A phenylalanine lies on a strand of the target, a DUF736 domain-containing protein from Acetobacteraceae, with a short polar turn and an acidic loop nearby. This is the surface that the nanobody (VHH) is modelled against. Every structure and effect described here is a prediction, and none rests on a binding measurement.

Target sequence: MHLGTFTRTENGFFGQITSFLMADDLAIIPNENRTSENAPDYRVLRGLDDDGTDVGCAWARQGERIGLWLAVMIDDPLFVRPLRVRLMPDRDSADSFRLVWNRPEWRHGPH

Starting nanobody: QVQLVESGGGLVQPGGSLRLSCAASGFFFNFFAMNWVRQPPGKGLEWVSGISDGGRRTVYADSVEGRFTIIRDNDKKMVYLQMTSLKTEDTAVYYCAKDQKPGGSFELDNLEHEGQGTQVTVSS

Co-folded model of the target and the binder:
């Protein structure tokens, strides 16, 4: 499921998340306060003002064929679990990325 | 909402200098290229200069290249236009404009200006 298109800029990634119940601007900015190797590489901000509201984080990943992509986590007190999405490069442009979501499989699904 | 407030205009002699300022609010300033456009008396808008969201790229109209310098301060959410060697042809109302595309297009049709502008008059 494609949730939106993002543009890579000098300062990070900017775009919109759009679903049946959500429509909002998201900014994905470098995390300048990394304190460990496992700390997120990016913060995820929501809103239209210049500071935004922290709604998640992201980790940079390197695919062998696709190059850079982001593992993104967005969370809210109303969510049963964190929203886990991928920011994947678009084949048509070096600076275009697509936000992709797949419904998780059942943890203990029938075998 | 996008708010852009221009200042620093005035009356100056040919060959003079001015520095225009633009204070920005109401959007993710750090993700958008910023531009200066101007409207000469009795004429339409024309694009003057642009600067990328991180400031690494600056672009100028041929008529101002070498005389004008665009600068941004992302911490203060400010854009500046340093103008030197001013000519009577530079007389216009100057507007600060947000590029509608993240990263920037530097194209007049993709710019949003909300301010009242600042008058620059170059006259002997």
């Amino acid at each position: 499921m494609h949730l939106g298109t993002f543009t890579r800029t000098e300062n990070g990634f900017f775009g919109q998340i759009t679903s049946f119940l959500m429509a909002d601007d998201l900014a994905i900015i470098p995390n300048e306060n990394r304190t460990s190797e496992n700390a997120p590489d990016y913060r995820v901000l929501r809103g239209l003002d210049d500071d935004g509201t922290d709604v998640g984080c992201a980790w940079a990943r390197q695919g062998e064929r696709i190059g850079l992509w982001l593992a993104v986590m967005i969370d809210d007190p109303l969510f049963v679990r964190p929203l886990r999405v991928r920011l994947m490069p678009d084949r048509d442009s070096a600076d275009s990325f697509r936000l992709v979501w797949n419904r998780p499989e059942w943890r203990h699904g029938p075998h | 909402q996008v708010q852009l407030v221009e200042s620093g205009g005035g009356l100056v002699q040919p060959g003079g200098s001015l520095r225009l300022s633009c204070a920005a609010s109401g959007f993710f300033f750090n993700f958008f290229a910023m531009n200066w456009v101007r409207q000469p008396p009795g004429k339409g808008l024309e694009w003057v200069s642009g600067i990328s969201d991180g400031g690494r790229r600056t672009v100028y109209a041929d008529s101002v290249e070498g005389r004008f310098t665009i600068i941004r301060d992302n911490d203060k959410k400010m854009v500046y236009l340093q103008m030197t060697s001013l000519k009577t042809e530079d007389t216009a109302v100057y507007y600060c404009a947000k590029d509608q595309k993240p990263g920037g297009s530097f194209e007049l049709d993709n710019l949003e200006h909300e301010g009242q502008g600042t008058q620059v008059t170059v006259s002997s």

Numbering runs sequentially along each chain, without an antibody scheme. The phenylalanine is the target's Phe14, which forms a hydrophobic patch with Ala27 and Ile29. The turn runs from Thr9 to Gly12, and the acidic loop includes Gly47 to Asp50. All mutations are in the binder, and each design is built on and compared with the current lead, initially the starting nanobody.

The first design combines F31S and G54K. The binder's Phe31 lies across the hydrophobic patch and reaches target Thr9, Asn11, Gly12 and Phe13, while the Gly54 backbone hydrogen-bonds to target Glu10. The pair is predicted to bind far more weakly, and no reliable pose emerges. Serine probably leaves the patch uncovered, though a lysine crowding the turn could also contribute.

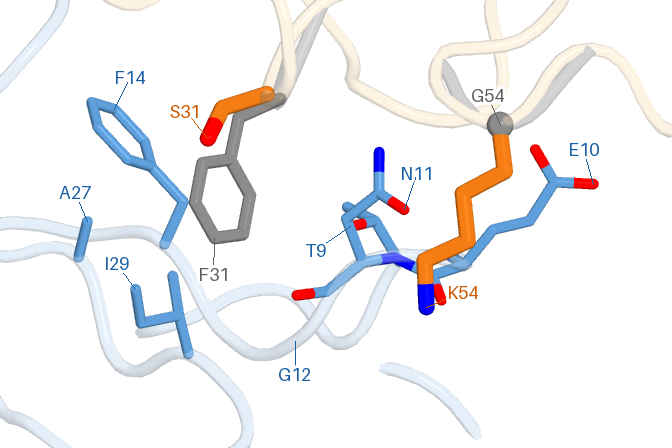
F31S and G54K overlaid on the earlier pose, with old side chains gray, new ones orange, and target residues including Glu10, Phe14 and Ile29 blue. These views use one predicted model apiece and draw its polar contacts as dashes; the description keeps to bonds found in a majority of the models.

N30K replaces an asparagine whose backbone hydrogen-bonds to the target's Asn11. This design is predicted to bind more tightly and becomes the current lead. Lys30 keeps the backbone bond, while binder Asp53 gains packing against target Thr9 and binder Lys77 forms a salt bridge with target Asp49. Lysine may suit the acidic surroundings, but its own contacts do not explain the gain.

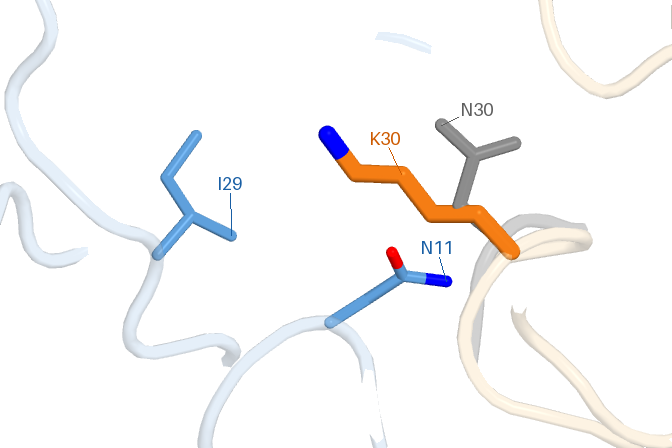
N30K beside target Asn11 and Ile29.

D53S, G54S and R57K alter the binder loop facing the turn. Asp53 hydrogen-bonds to target Thr9 and Asn11 and to the turn's backbone, Gly54 bonds to target Glu10, and Arg57 only grazes that glutamate. Together they are expected to hurt badly, and the nanobody cannot be placed with confidence. Serine may be too short to reach the aspartate's partners, although the mutations are not separated.

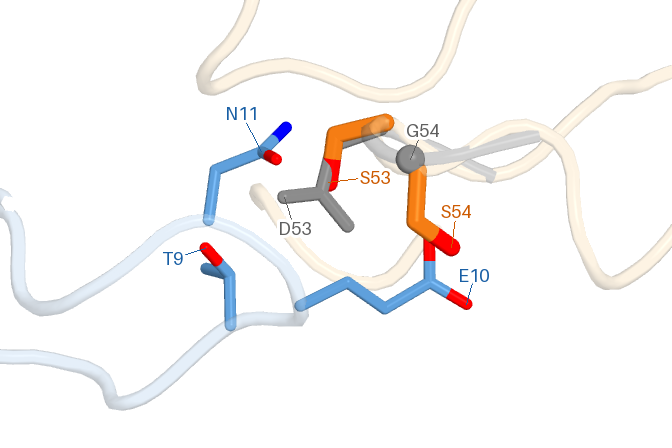
D53S and G54S on the earlier pose, with target Thr9, Glu10 and Asn11.

D53Y changes only that aspartate, which makes its hydrogen bonds despite sitting close to the like charge of target Glu10. Predicted binding is much weaker, with no dependable pose. Any relief from charge repulsion seems to be outweighed, probably because a bulky ring cannot fit against the turn as a compact carboxylate does.

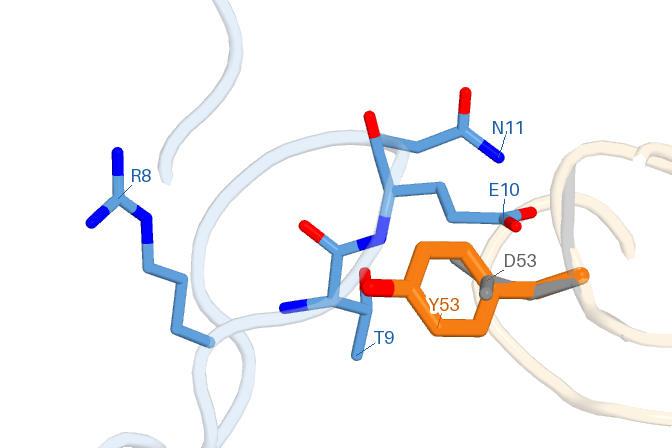
D53Y superimposed on the earlier pose near target Arg8 through Asn11.

Next come F27V, F28T and S52N. The binder's Phe27 makes a main-chain hydrogen bond with target Leu48, Phe28 rests against target Phe14, Ala27 and the acidic loop, and Ser52 bonds to target Glu10. The design is predicted to bind far more weakly, and its placement is uncertain. Losing the ring at 28 is a plausible cause, since threonine can hardly span both patch and loop, but the other mutations may share the blame.

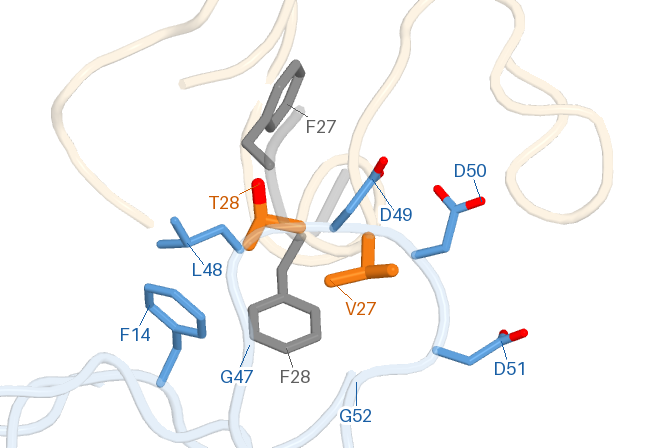
F28T and F27V laid onto the earlier pose beside target Phe14 and Gly47 through Gly52.

F27N, F28H and F31Q put polar side chains where the binder meets the target's Leu48 backbone, acidic loop and hydrophobic patch. This combination is expected to hurt severely. There is no trustworthy pose to inspect, but polar groups cost energy to strip of water, and a greasy patch would offer them little in return.

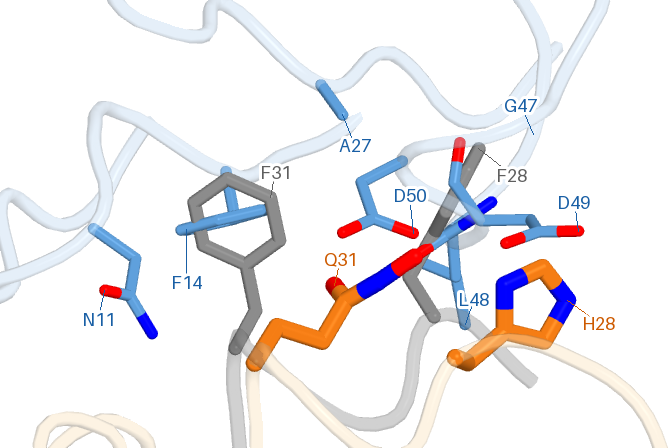
F31Q and F28H with target Asn11, Phe14, Ala27 and Asp50.

Another design carries F31M, S52Y and G54V, changing the ring on the patch and the binder residues at 52 and 54 that bond to target Glu10. It is predicted to bind much more weakly and finds no convincing orientation. Methionine is hydrophobic but lacks a flat face, while tyrosine and valine may crowd the turn. Either problem could account for the result.

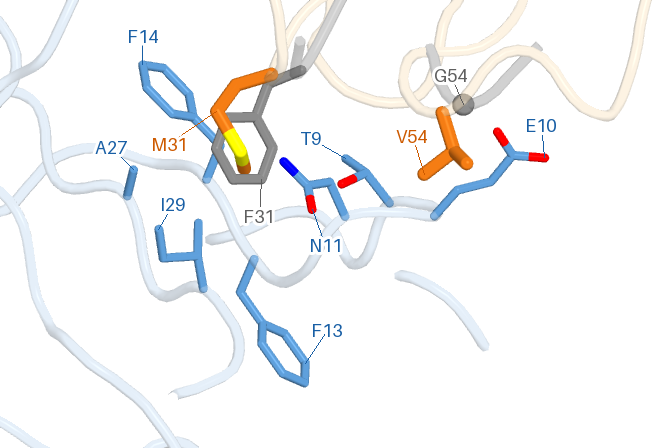
F31M and G54V near target Glu10, Phe14 and Ile29.

K30M, D53E and R56N involve Lys30, whose backbone bonds to target Asn11, Asp53 with its bonds to the turn, and Arg56, which leans on target Glu10. Predicted binding is about the same, so the current lead stays. Met30 adds packing against target Asn11, Ile29 and Asp50. Glu53 remains at the turn but loses the side-chain bonds to Thr9 and Asn11, and binder Gly55 loses its bond to Glu10. The extra packing may offset the lost hydrogen bonds.

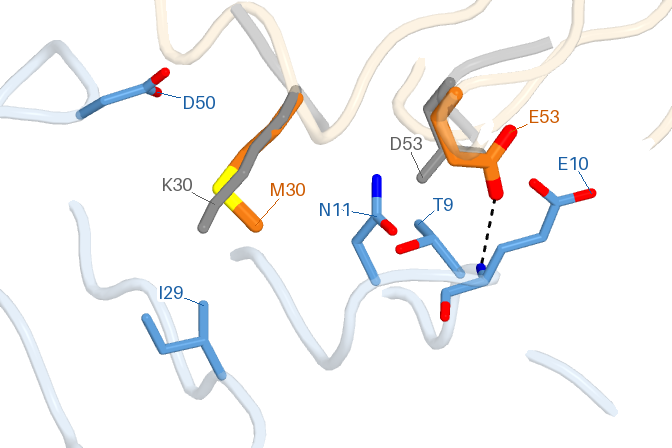
D53E and K30M among target Thr9, Glu10, Asn11, Ile29 and Asp50.

R56S and E107S shorten the arginine lying against target Glu10 and a glutamate with no consistent target contact. The pair is expected to help, and both mutations join N30K in the current lead. Ser56 now hydrogen-bonds to Glu10, while the bond from the binder's Gly55 backbone disappears. The benefit could come from the new bond or from removing a negative charge from a binder that faces an acidic site.

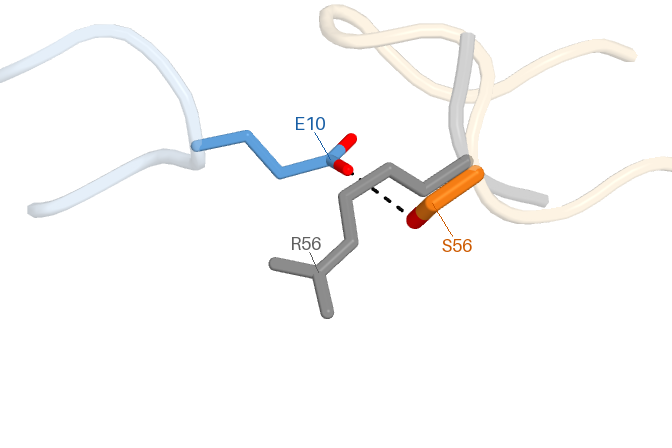
R56S next to target Glu10.

In the design with F29E, F31W and G103F, the main contact being altered is that of Phe31 on the patch. The binder's Phe29 and Gly103 only brush target Leu48 and Thr9, respectively. It is predicted to bind far more weakly, without a well-defined pose. Tryptophan may be too large for the space, though a charge at 29 or bulk at 103 could equally distort the binder's loops.

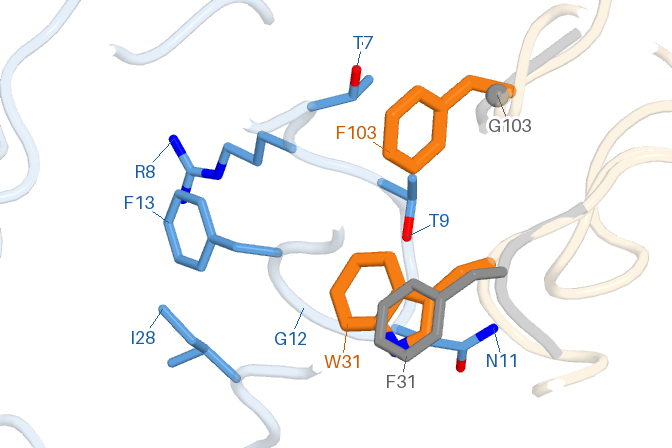
F31W and G103F on the earlier pose, with target Thr7, Thr9, Phe13 and Ile28.

G26L and F32L replace a glycine at the edge of target Leu48 and a ring that sits against target Phe14. These mutations are expected to hurt greatly, and the complex is no longer modelled reliably. Leucine may be a poor substitute in an aromatic contact, or the binder loop may need the backbone freedom of glycine.

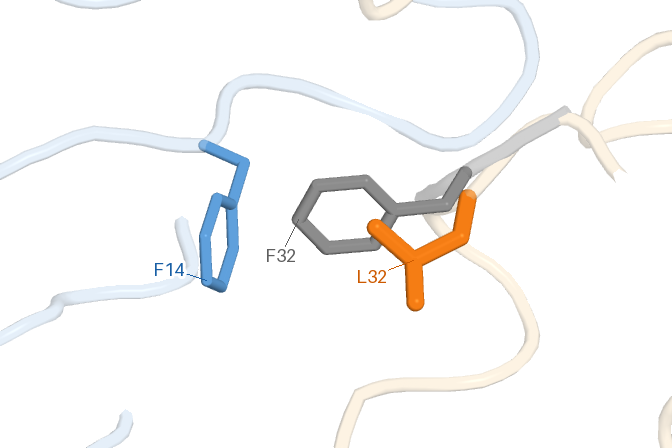
F32L overlaid on the earlier pose beside target Phe14.

K30L, F31T and G55R come together. In the current lead, Lys30 lies against target Asn11 and forms a salt bridge with target Asp50, Phe31 covers the patch, and Gly55 is in marginal contact with target Glu10. The design is predicted to bind much more weakly. Leu30 keeps only the backbone bond to Asn11, Thr31 scarcely reaches target Thr9, Phe14 and Ile29, and Arg55 adds little. Binder Asp53 also loses a bond to Asn11, though Lys77 gains packing on Asp50. The vacated patch and the missing salt bridge are the likely costs.

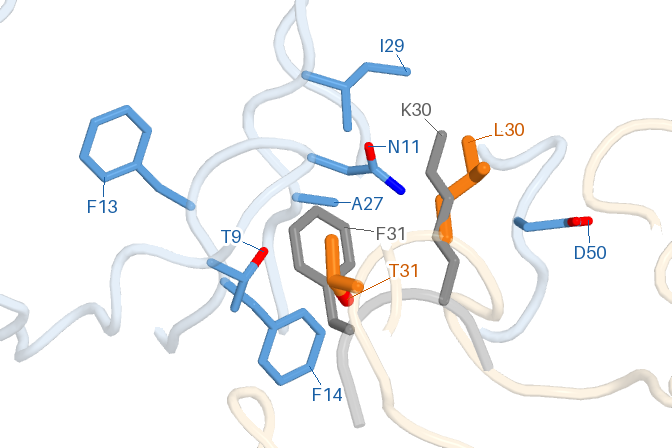
F31T and K30L facing target Asn11, Phe14, Ile29 and Asp50.

K30R with G54S changes the lysine paired with target Asp50 and the glycine whose backbone bonds to target Glu10. A large loss of binding is predicted. Arg30 retains the backbone bond to target Asn11 but makes no salt bridge, although binder Lys77 gains one with target Asp51. Ser54 contacts and bonds to Glu10, while binder Ser52 and Asp53 lose their bonds to that residue and Asp53 stops packing against target Thr9. A side chain at 54 may therefore disturb its neighbours, with the arginine possibly adding to the loss.

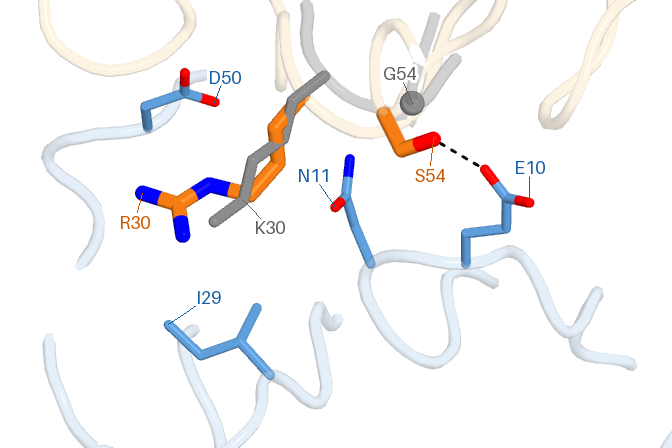
K30R and G54S with target Glu10, Asn11, Ile29 and Asp50.

D53S, G54S and S56N all affect residues bonded to the target's turn, Asp53 along Thr9 to Asn11 and the others at Glu10. The set is expected to hurt badly and yields no credible pose. All the replacements can form hydrogen bonds, which suggests that this loop needs a particular geometry as well as polarity.

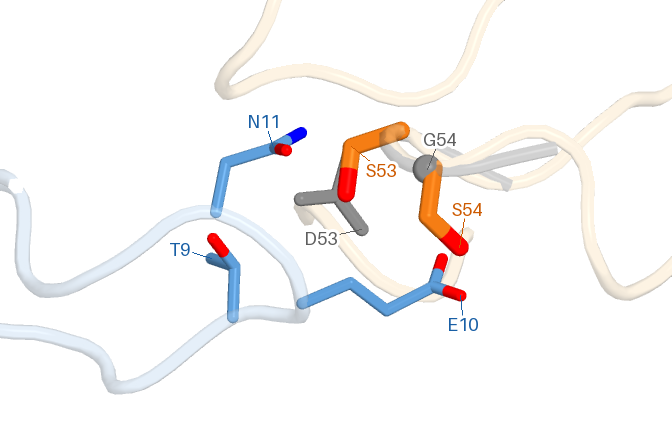
D53S and G54S placed on the earlier pose against target Thr9 through Asn11.

K30Y, F31I and D53K exchange the salt-bridge partner of target Asp50, the ring on the patch and the carboxylate at the turn. This nanobody is predicted to bind far more weakly, and its position on the target is unresolved. Lysine at 53 might look complementary to target Glu10, but it cannot accept hydrogen bonds as aspartate does. Branched isoleucine may also cover the patch poorly.

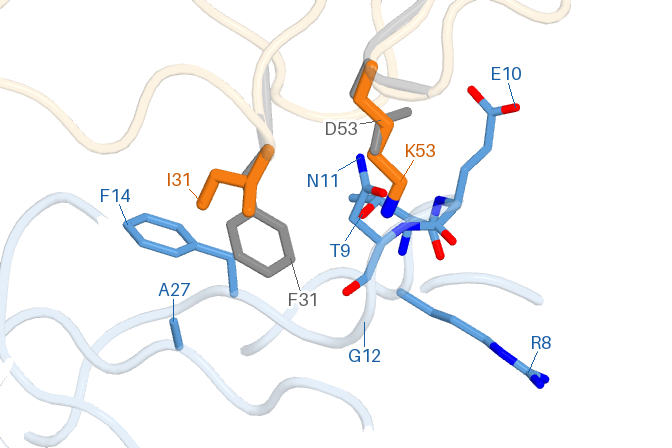
F31I and D53K on the earlier pose near target Thr9, Glu10, Asn11 and Phe14.

S56N and K101N replace the serine bonded to target Glu10 and a lysine with no persistent partner on the target. The pair is expected to hurt considerably. Asn56 still bonds to Glu10 and also packs against it. Elsewhere, binder Pro102 leaves target Phe14, Lys30 shifts its packing from target Asn11 to Asp50, and Phe27 gains a main-chain bond with target Leu48. These small shifts do not readily explain so large a loss, though removing a positive charge may matter.

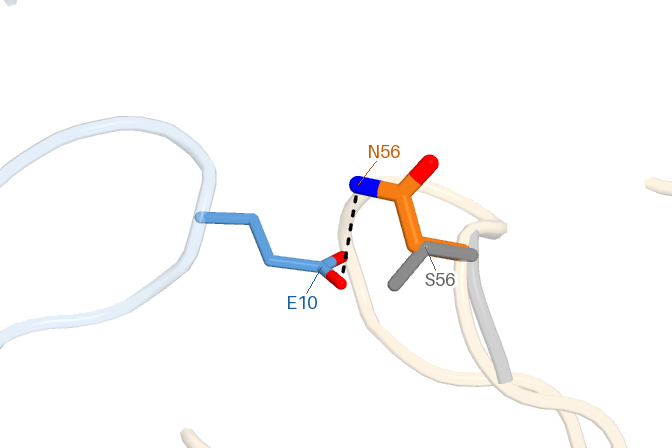
S56N beside target Glu10.

F28Y, A33G and S56R make up the next design. Phe28 touches target Phe14, Ala27, Leu48 and Asp49, Ala33 has no regular target contact, and Ser56 bonds to target Glu10. The design is predicted to bind more tightly and becomes the current lead. Tyr28 keeps the ring's packing and adds hydrogen bonds to the backbone of target Asp49 and Asp50 and to the Asp50 side chain. The restored Arg56 lies against Glu10, and both it and Gly55 bond to that residue through their backbones. Tyrosine plausibly suits the border between hydrophobic patch and polar loop, though its contribution is not isolated.

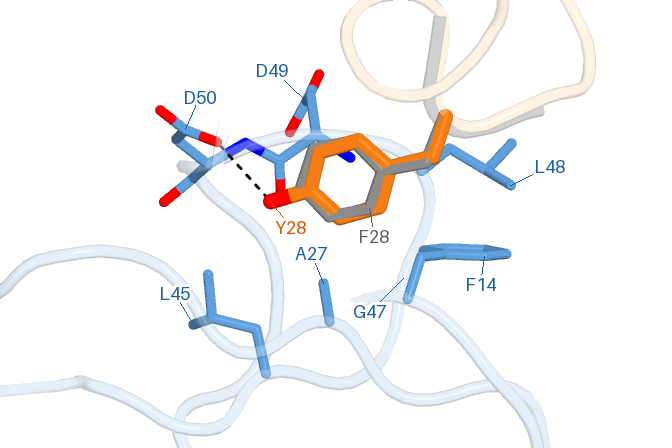
F28Y with target Phe14, Ala27 and Gly47 through Asp50.

K30R, now alone, replaces the lysine that lies against target Asn11 and pairs with target Asp50. It is expected to hurt, so lysine stays. Arg30 keeps the salt bridge and backbone bond but packs against Asp50 instead of Asn11. Binder Tyr28 loses its hydrogen bonds to Asp50 while gaining packing along the acidic loop and a main-chain bond to target Leu48. Since the charge is unchanged, the larger guanidinium group probably interferes with how tyrosine meets the loop.

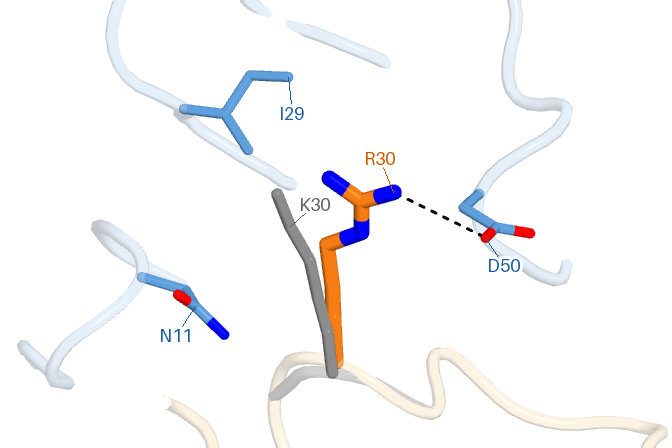
K30R near target Asn11, Ile29 and Asp50.

F31D, R56Y and P102E alter the ring on the patch, the arginine on target Glu10 and a proline resting on target Thr7 and Phe14. The result is predicted to bind far more weakly, with no reliable arrangement of the two proteins. Carboxylates are probably costly to bury against a hydrophobic surface flanked by acidic residues.

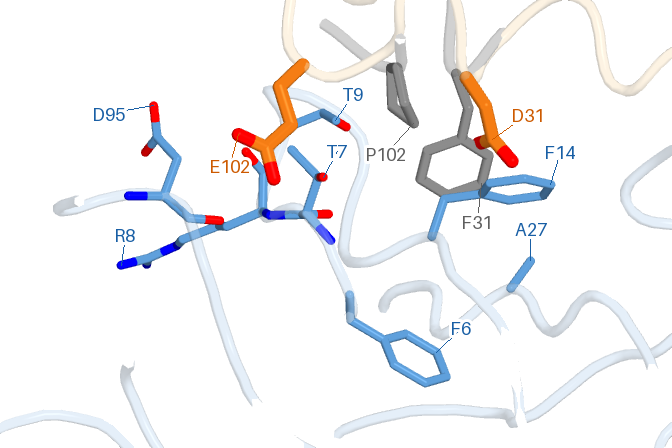
F31D and P102E superimposed on the earlier pose, with target Thr7, Thr9, Phe14 and Ala27.

The best design overall is the lead produced by F28Y, A33G and S56R. It differs from the start by F28Y, N30K, A33G and E107S, with position 56 back at arginine, and is predicted to bind far more tightly than the start, through a confidently modelled interface.

Final nanobody: QVQLVESGGGLVQPGGSLRLSCAASGFYFKFFGMNWVRQPPGKGLEWVSGISDGGRRTVYADSVEGRFTIIRDNDKKMVYLQMTSLKTEDTAVYYCAKDQKPGGSFSLDNLEHEGQGTQVTVSS

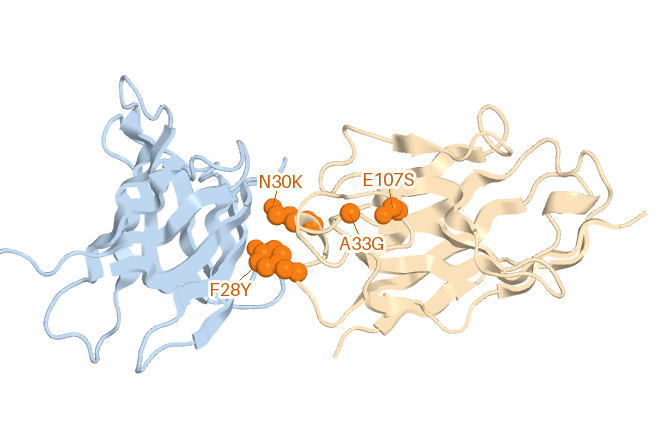
The whole final complex, with the target pale blue, the binder pale orange and the side chains that differ from the start as orange spheres.

The predictions favor a binder that covers the target's Phe14 patch with rings. That means phenylalanine at 31, supported by Phe32 and Pro102, and tyrosine at 28, where a hydroxyl can reach the acidic loop. Every design that replaces Phe31 is predicted to bind far more weakly, although each carries other mutations too. Beside target Asp50, lysine at binder position 30 is favored over both asparagine and arginine, and binder Lys77 supplies a partner for target Asp49.

At the target's Thr9 to Asn11 turn, the predictions favor a compact hydrogen-bonding loop of Ser52, Asp53, Gly54 and Gly55. Position 53 appears to want a carboxylate, with glutamate tolerated in one combination, while position 56 accommodates arginine or serine. The changes to avoid are small or polar replacements for the rings on the patch, new acidic groups against that surface, a bulky ring at 53 and, as far as the combined mutations show, any side chain at 54.